The target is an M57 family metalloprotease from Bacillales.

Target sequence: MKKSISFALCFIFLFAVAQQTYAYALLGGKHKTNNLKFRITDFNGTYDKVGKPLNNAIADWNATSTKISFTSGGVGSEITIKAKNFGNVSWSGRCTNYRDLIIAGNYTGSVIEGNLYYLNQNSYSANKVKGVWGHELGHALGLAHVSGTNRLMYSTDARTVYKPTSDEINGVNSLYK

Starting minibinder: MKTENLTKRERIQEALIIAVNLIHILIRKAKTEEEFEKYDDAQEMIREILEEEFGDPEDRGLDQY

Predicted starting complex, target first:
């Protein structure tokens, strides 16, 4: 008489879920702790144009499900953040990660630099400036560039997102437990 | 063949990379703003030379203009 046909649908759905992958990329280093202090120095940007987007980028990272946190500190902070006019060079933001010369893969600190030549332009909305800062904070955590404009770690300011996505969260979770 | 010797240019680059990483240890150990600024200024000078002479040593989130 009537036979059950529900078994085939269950197997189809289970196989469909297993194929999701993430595209994050790693620089090859990380900080030694999950709770990272930052300090601001040489910061020539105004609060409304440059500083508030930085604060919002930090808040966005701190709101993620990752184990990392960024908190304000003083001398001896892991992260130094600067905003200066570097002129018409090829970058709107830059992160330099300094390495432990003895323990491979450990960062001793990071310096993040916002280029006011670009960040002060009227074409840079508050979200776009926040995206630049958020992107550089991702580099400080050890994330490399990816190819999709829908990811925070896309290599140019043509990003369509301005805070960490699942790709960045997965990358950070692979590094910080 | 001898394979361990770097060119003079390669030795200069390696020495400067080592120097900026060692200076950052001093930055992390700074106890005052004056110590921080002294070490930070020295590191910045060497980084500028590295960029000018050898290009960007690390991925830095280059922007498309």
């Amino acid at each position: 008489m009537k036979k059950s046909i529900s078994f085939a649908l269950c197997f189809i759905f289970l196989f469909a879920v297993a194929q999701q992958t993430y595209a994050y990329a790693l620089l090859g280093g990380k900080h030694k702790t999950n709770n990272l202090k930052f300090r601001i120095t040489d910061f020539n940007g105004t609060y409304d144009k440059v500083g508030k987007p930085l604060n919002n980028a930090i808040a966005d990272w701190n709101a993620t499900s990752t184990k990392i946190s960024f908190t304000s500190g003083g001398v001896g902070s892991e992260i130094t953040i600067k905003a200066k006019n570097f002129g018409n060079v090829s970058w709107s933001g830059r992160c330099t990660n300094y390495r432990d010369l003895i323990i491979a893969g450990n960062y001793t600190g990071s310096v993040i630099e916002g280029n006011l030549y670009y960040l002060n332009q009227n074409s840079y909305s508050a979200n776009k400036v926040k995206g630049v800062w958020g992107h550089e904070l991702g580099h400080a955590l050890g994330l490399a560039h990816v190819s999709g404009t829908n990811r925070l770690m896309y290599s140019t300011d043509a990003r369509t997102v301005y805070k960490p996505t699942s790709d960045e969260i997965n990358g950070v979770n692979s590094l910080y437990k | 063949m001898k394979t361990e010797n770097l060119t003079k240019r390669e030795r200069i680059q390696e020495a400067l990379i080592i120097a900026v990483n060692l200076i950052h240890i001093l930055i992390r150990k700074a106890k005052t703003e004056e110590e921080f600024e002294k070490y930070d200024d020295a590191q910045e000078m060497i980084r500028e030379i590295l960029e000018e002479e050898f290009g960007d040593p690390e991925d830095r989130g280059l922007d498309q203009y």

All structures and binding effects here are computed predictions, not measurements.

## Mutant 1: positions 43 and 58

With methionine in place of both Gln43 and Glu58 in the binder, binding probably deteriorates sharply. Met43 rests on the target's Tyr98 as glutamine did. Met58, in the binder's tail, touches target Thr96 but cannot replace glutamate's salt bridge to Arg99, a plausible cause of the drop. The starting design remains the current lead.

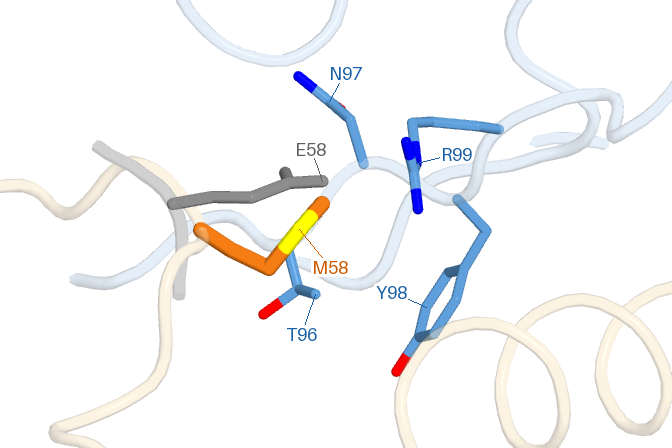
Methionine in place of Glu58 near target Thr96 and Arg99, with the old side chain gray, the new one orange and target residues blue. These views use one predicted model apiece and draw its polar contacts as dashes; the text counts only contacts that most of the models share.

## Mutant 2: positions 28 and 43

Put histidine in place of Arg28 and arginine in place of Gln43, and you get a steep decline in predicted binding. Arg28, on the first helix, hydrogen-bonds to the target backbone at Gly76, Ser77 and Thr108 and forms a salt bridge with Glu78. The shorter histidine still touches Glu78, but of those bonds keeps only the one to Gly76. Arg43 gains a hydrogen bond to target Tyr98 while bringing positive charge near Lys82. Either change could hurt, and neither is kept.

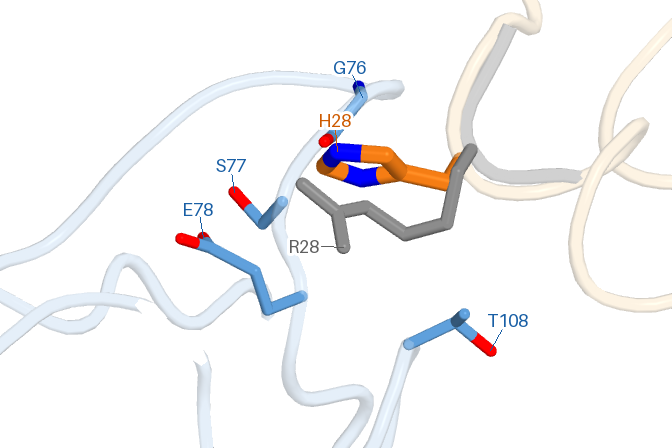
Histidine in place of Arg28, with target Gly76, Ser77, Glu78 and Thr108.

## Mutant 3: positions 31 and 36

Predicted binding with asparagine in place of Lys31 and aspartate in place of Phe36: reduced. Lys31 only grazed the target. Phe36, on the second helix, covered target Arg39 and Thr41. Aspartate forms a salt bridge with Arg39, but the binder's Glu33 loses its own, so the mutant seems to give up a broad contact just to swap charge partners. It is dropped.

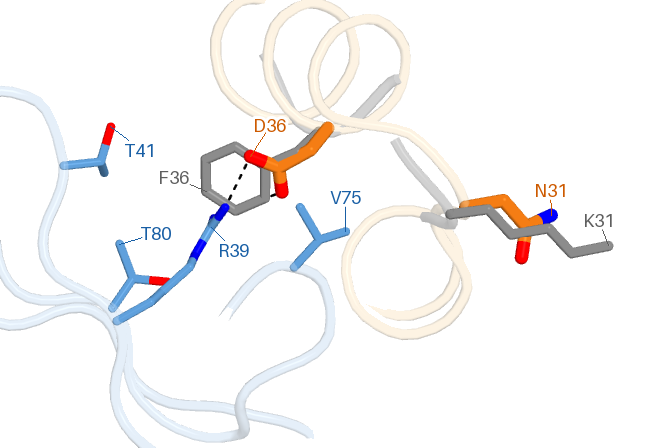
Aspartate in place of Phe36 and asparagine in place of Lys31, with target Arg39, Thr41 and Val75.

## Mutant 4: positions 40 and 58

Next to the current lead, the mutant with glycine in place of Asp40 and aspartate in place of Glu58 is predicted to bind far worse. Salt bridges to target Lys82 and Arg99 disappear, and neither new residue holds a steady contact. Aspartate keeps glutamate's charge but may be too short, while glycine can also loosen a helix. Both changes are discarded.

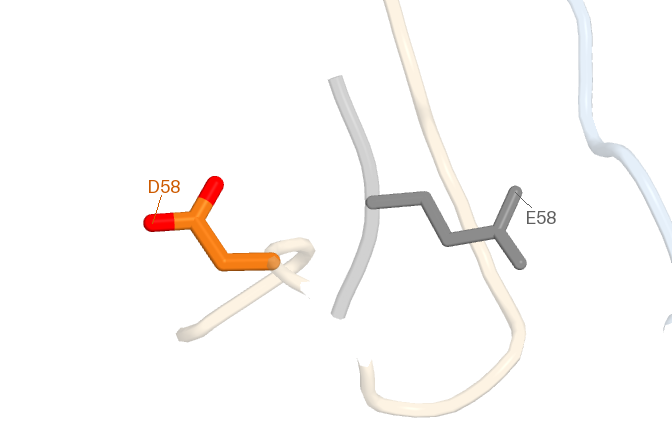
Aspartate in place of Glu58, with the old binder overlaid on the new pose and no target residue close enough to draw.

## Mutant 5: positions 27 and 61

In a word, the prediction for asparagine in place of Ile27 and histidine in place of Gly61 is "worse". Binder position 27 has no steady contact either way. Gly61 hydrogen-bonded through its backbone to target His139 and His145, whereas histidine only brushes His145 and Ser155, perhaps because its bulk holds the tail away. The current lead stands.

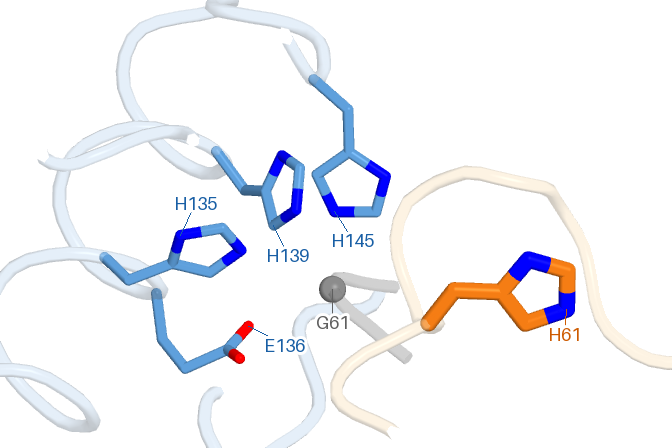
Histidine in place of Gly61, near target His139 and His145.

## Mutant 6: positions 24 and 63

With methionine in place of His24 and arginine in place of Asp63, binding probably improves. Met24 offers a more hydrophobic surface to the same target residues, Tyr98, Thr108 and Gly109. Asp63 hydrogen-bonded to target Ser92 but sat near the like-charged Asp157. Arg63 instead lies along Arg94, despite their shared charge, and hydrogen-bonds to Thr96.

The pose shifts, and the binder's Leu62 now pairs backbone to backbone with target Asn97. The gain could come from either change, and this mutant becomes the current lead.

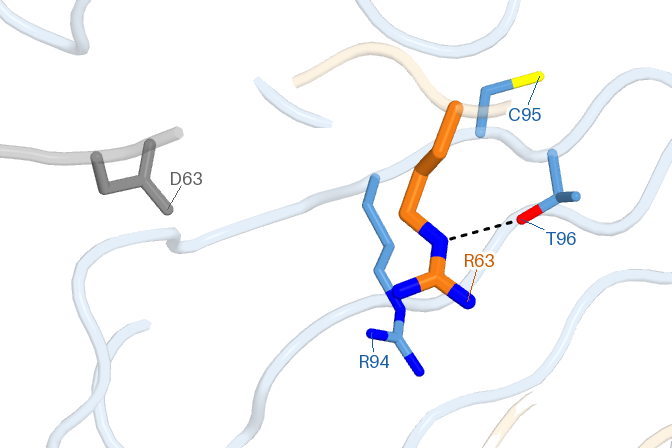
Arginine in place of Asp63 beside target Arg94, Cys95 and Thr96, with the old binder overlaid on the new pose.

## Mutant 7: positions 28 and 44

Introduce asparagine in place of Arg28 and lysine in place of Glu44, and predicted binding falls a long way. Asn28 retains only the hydrogen bond to target Thr108. Glu44 formed salt bridges with target Lys82 and Lys84, whereas Lys44 puts positive charge beside Lys84. Charge pairing suffers on both helices, which likely explains the loss. Neither change carries forward.

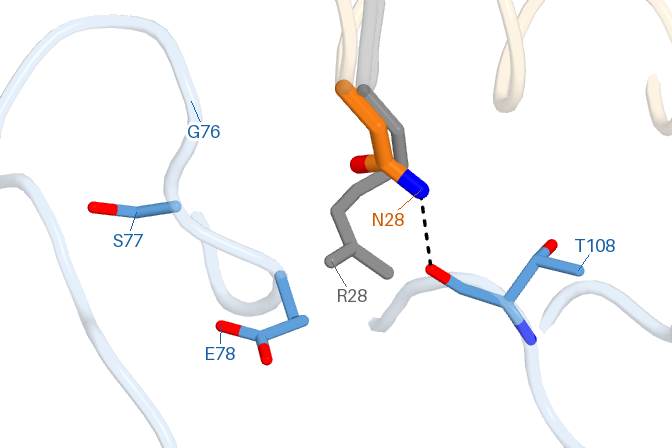
Asparagine in place of Arg28, with target Gly76, Glu78 and Thr108.

## Mutant 8: positions 40 and 44

Binding with asparagine in place of Asp40 and arginine in place of Glu44: reduced, according to the prediction. Asn40 hydrogen-bonds to target Lys82 but lacks the charge for a salt bridge, and Arg44 finds no steady partner. The original acids sit near the target's acidic Asp42 and Glu113, yet their attraction to its lysines appears to outweigh that repulsion. The current lead keeps both.

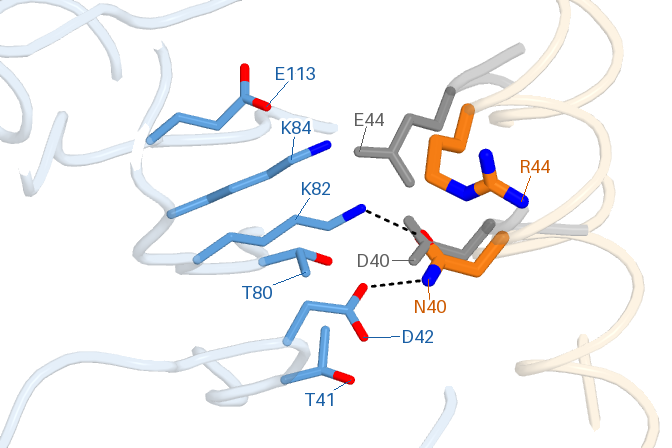
Asparagine in place of Asp40 and arginine in place of Glu44, with target Asp42, Lys82, Lys84 and Glu113.

## Mutant 9: positions 36 and 65

Compared with the current lead, the mutant with tryptophan in place of Phe36 and methionine in place of Tyr65 is expected to bind about equally well. Trp36 still covers target Arg39 and Thr41 and extends to Val75 and Thr80. Met65 stays against target Trp91 and Arg94 but loses a backbone hydrogen bond to His135. Small gains and losses may cancel, and the mutant is set aside.

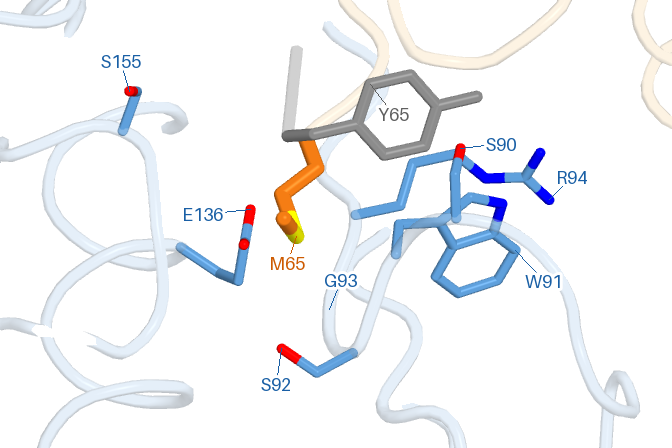
Methionine in place of Tyr65, near target Trp91 and Arg94.

## Mutant 10: positions 47 and 64

If I had to sum up the prediction for lysine in place of both Arg47 and Gln64, I'd say "neutral". Lys47 keeps the salt bridge to target Glu113 and hydrogen-bonds to Thr96 instead of Tyr98. As the pose shifts, binder residue 64 trades its backbone pairing with target Cys95 for one with Trp91, and Leu62 lets go of target Asn97. The tail seems to have a comparable alternative fit. Neither change is adopted.

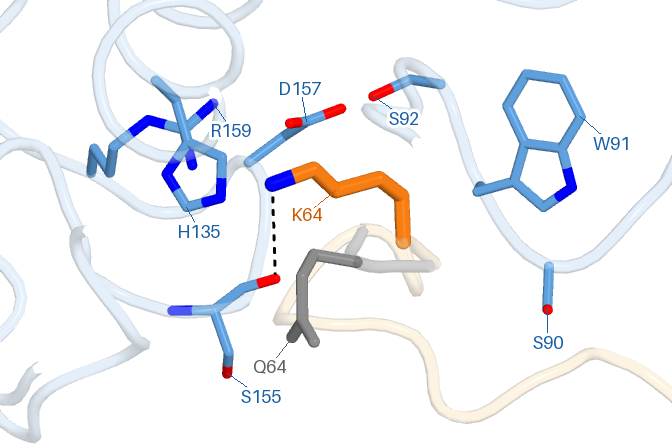
Lysine in place of Gln64 near target Trp91, Ser92 and His135, with the old binder overlaid on the new pose.

## Mutant 11: positions 36 and 63

With methionine in place of Phe36 and glutamate in place of Arg63, binding probably stays about the same. Met36 keeps contact with target Arg39 and moves from Thr41 toward Gly74 and Val75. Glu63 lies against target Arg94 and Thr96 without arginine's hydrogen bond. Tolerance of this charge reversal suggests that reach matters more than sign at position 63. The current lead is unchanged.

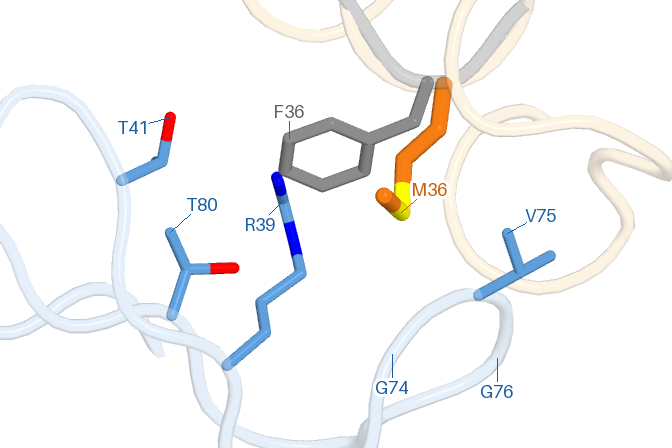
Methionine in place of Phe36, with target Arg39, Thr41, Gly74 and Val75.

## Mutant 12: positions 47 and 59

Introduce lysine in place of Arg47 and phenylalanine in place of Asp59, and you get better predicted binding. Asp59 had no steady contact, while Phe59 settles against target Thr96. Lys47 keeps the hydrogen bond to target Tyr98 and avoids the like-charged Lys82 and Arg94, though it gives up the Glu113 salt bridge. Nearby, the binder's Gln43 gains a hydrogen bond to Tyr98.

Lys47 brought no net gain in mutant 10, which hints at a role for phenylalanine, but neither change is tested alone. Both enter the current lead.

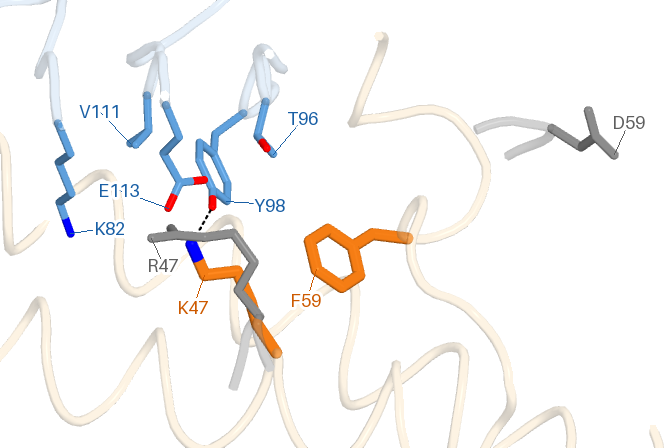
Lysine in place of Arg47 and phenylalanine in place of Asp59, with target Lys82, Thr96, Tyr98 and Glu113.

## Mutant 13: positions 21 and 32

Predicted binding with glutamine in place of Asn21 and valine in place of Thr32: essentially unchanged. The longer amide preserves the hydrogen bond to the backbone of target Arg99 and the contact with Leu101. Binder residue 32 only skims target Val75 in either form. The current lead stays.

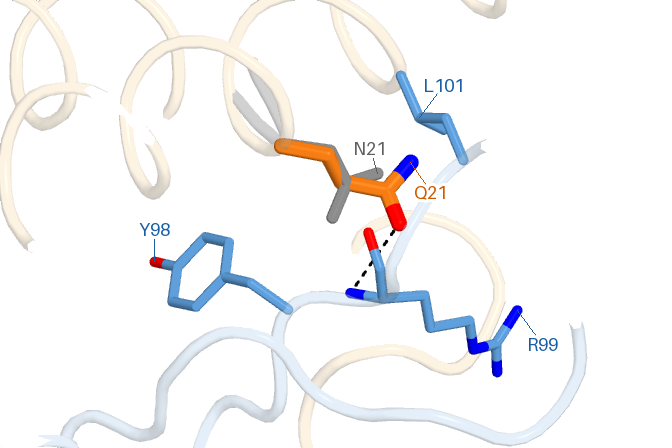
Glutamine in place of Asn21, beside target Arg99 and Leu101.

## Mutant 14: positions 22 and 51

Next to the current lead, the mutant with phenylalanine in place of Leu22 and tyrosine in place of Glu51 is predicted to bind about as well. Either hydrophobic side chain at position 22 leans on target Leu101. Glu51 by now only brushes target Arg94, so losing that contact probably costs little. Neither change is kept.

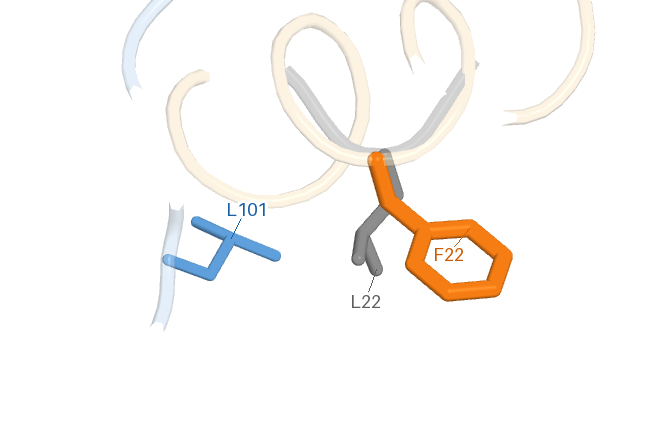
Phenylalanine in place of Leu22, against target Leu101.

## Mutant 15: positions 21 and 62

My summary of the prediction for tryptophan in place of Asn21 and asparagine in place of Leu62: much worse. Trp21 still hydrogen-bonds to target Arg99 and adds contact with Tyr98, but the binder's Leu22 loses target Leu101 and its Arg28 loses the salt bridge to target Glu78. Asn62 keeps the backbone pairing with target Asn97 without leucine's contact with Arg99. Crowding at 21 or lost packing at 62 could be responsible, and the mutant is dropped.

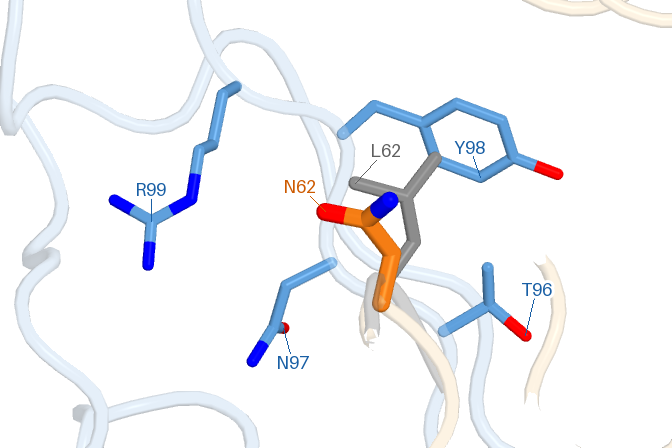
Asparagine in place of Leu62, near target Asn97 and Arg99.

## The final design

The best design is mutant 12, which differs from the start by Met24, Lys47, Phe59 and Arg63. It is predicted to bind far better than the starting design, with a confidently modelled interface.

Final sequence: MKTENLTKRERIQEALIIAVNLIMILIRKAKTEEEFEKYDDAQEMIKEILEEEFGDPEFRGLRQY

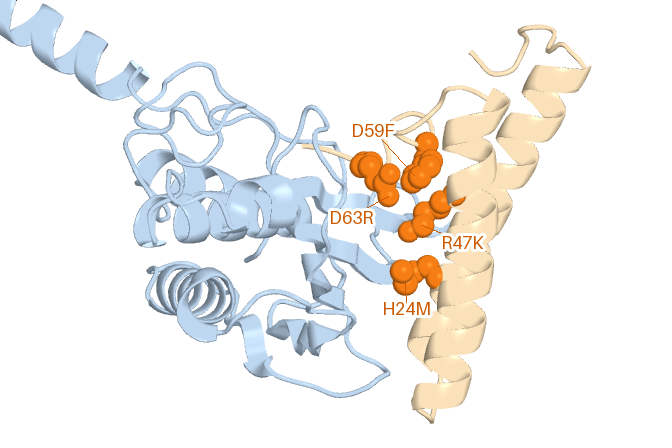
The final complex, with the target pale blue, the binder pale orange and side chains that differ from the start as orange spheres.

## What this target wants

Changes always came in pairs, so preferences at single positions are inferences. On the first helix, the predictions favor arginine at 28, reaching target Glu78 and the nearby backbone. They also favor hydrophobic residues at 20 and 24 against target Tyr98, an amide at 21 for the Arg99 backbone, and leucine or phenylalanine at 22 against Leu101.

On the second helix, they favor a large nonpolar residue at 36 over target Arg39, and acids at 33, 40 and 44 facing Arg39 and Lys82. The binder's Gln43 and Lys47 supply hydrogen bonds to target Tyr98.

The favored tail runs along target residues 94 to 99, with phenylalanine at 59, leucine at 62, a long side chain at 63 and backbone pairing at 62 and 64. Glu58 and Gly61 seem worth keeping, although their early contacts are absent from the final interface.

The predictions argue against shortening the binder's Arg28, removing its acids at 40 and 44, putting aspartate at 36, or combining tryptophan at 21 with asparagine at 62.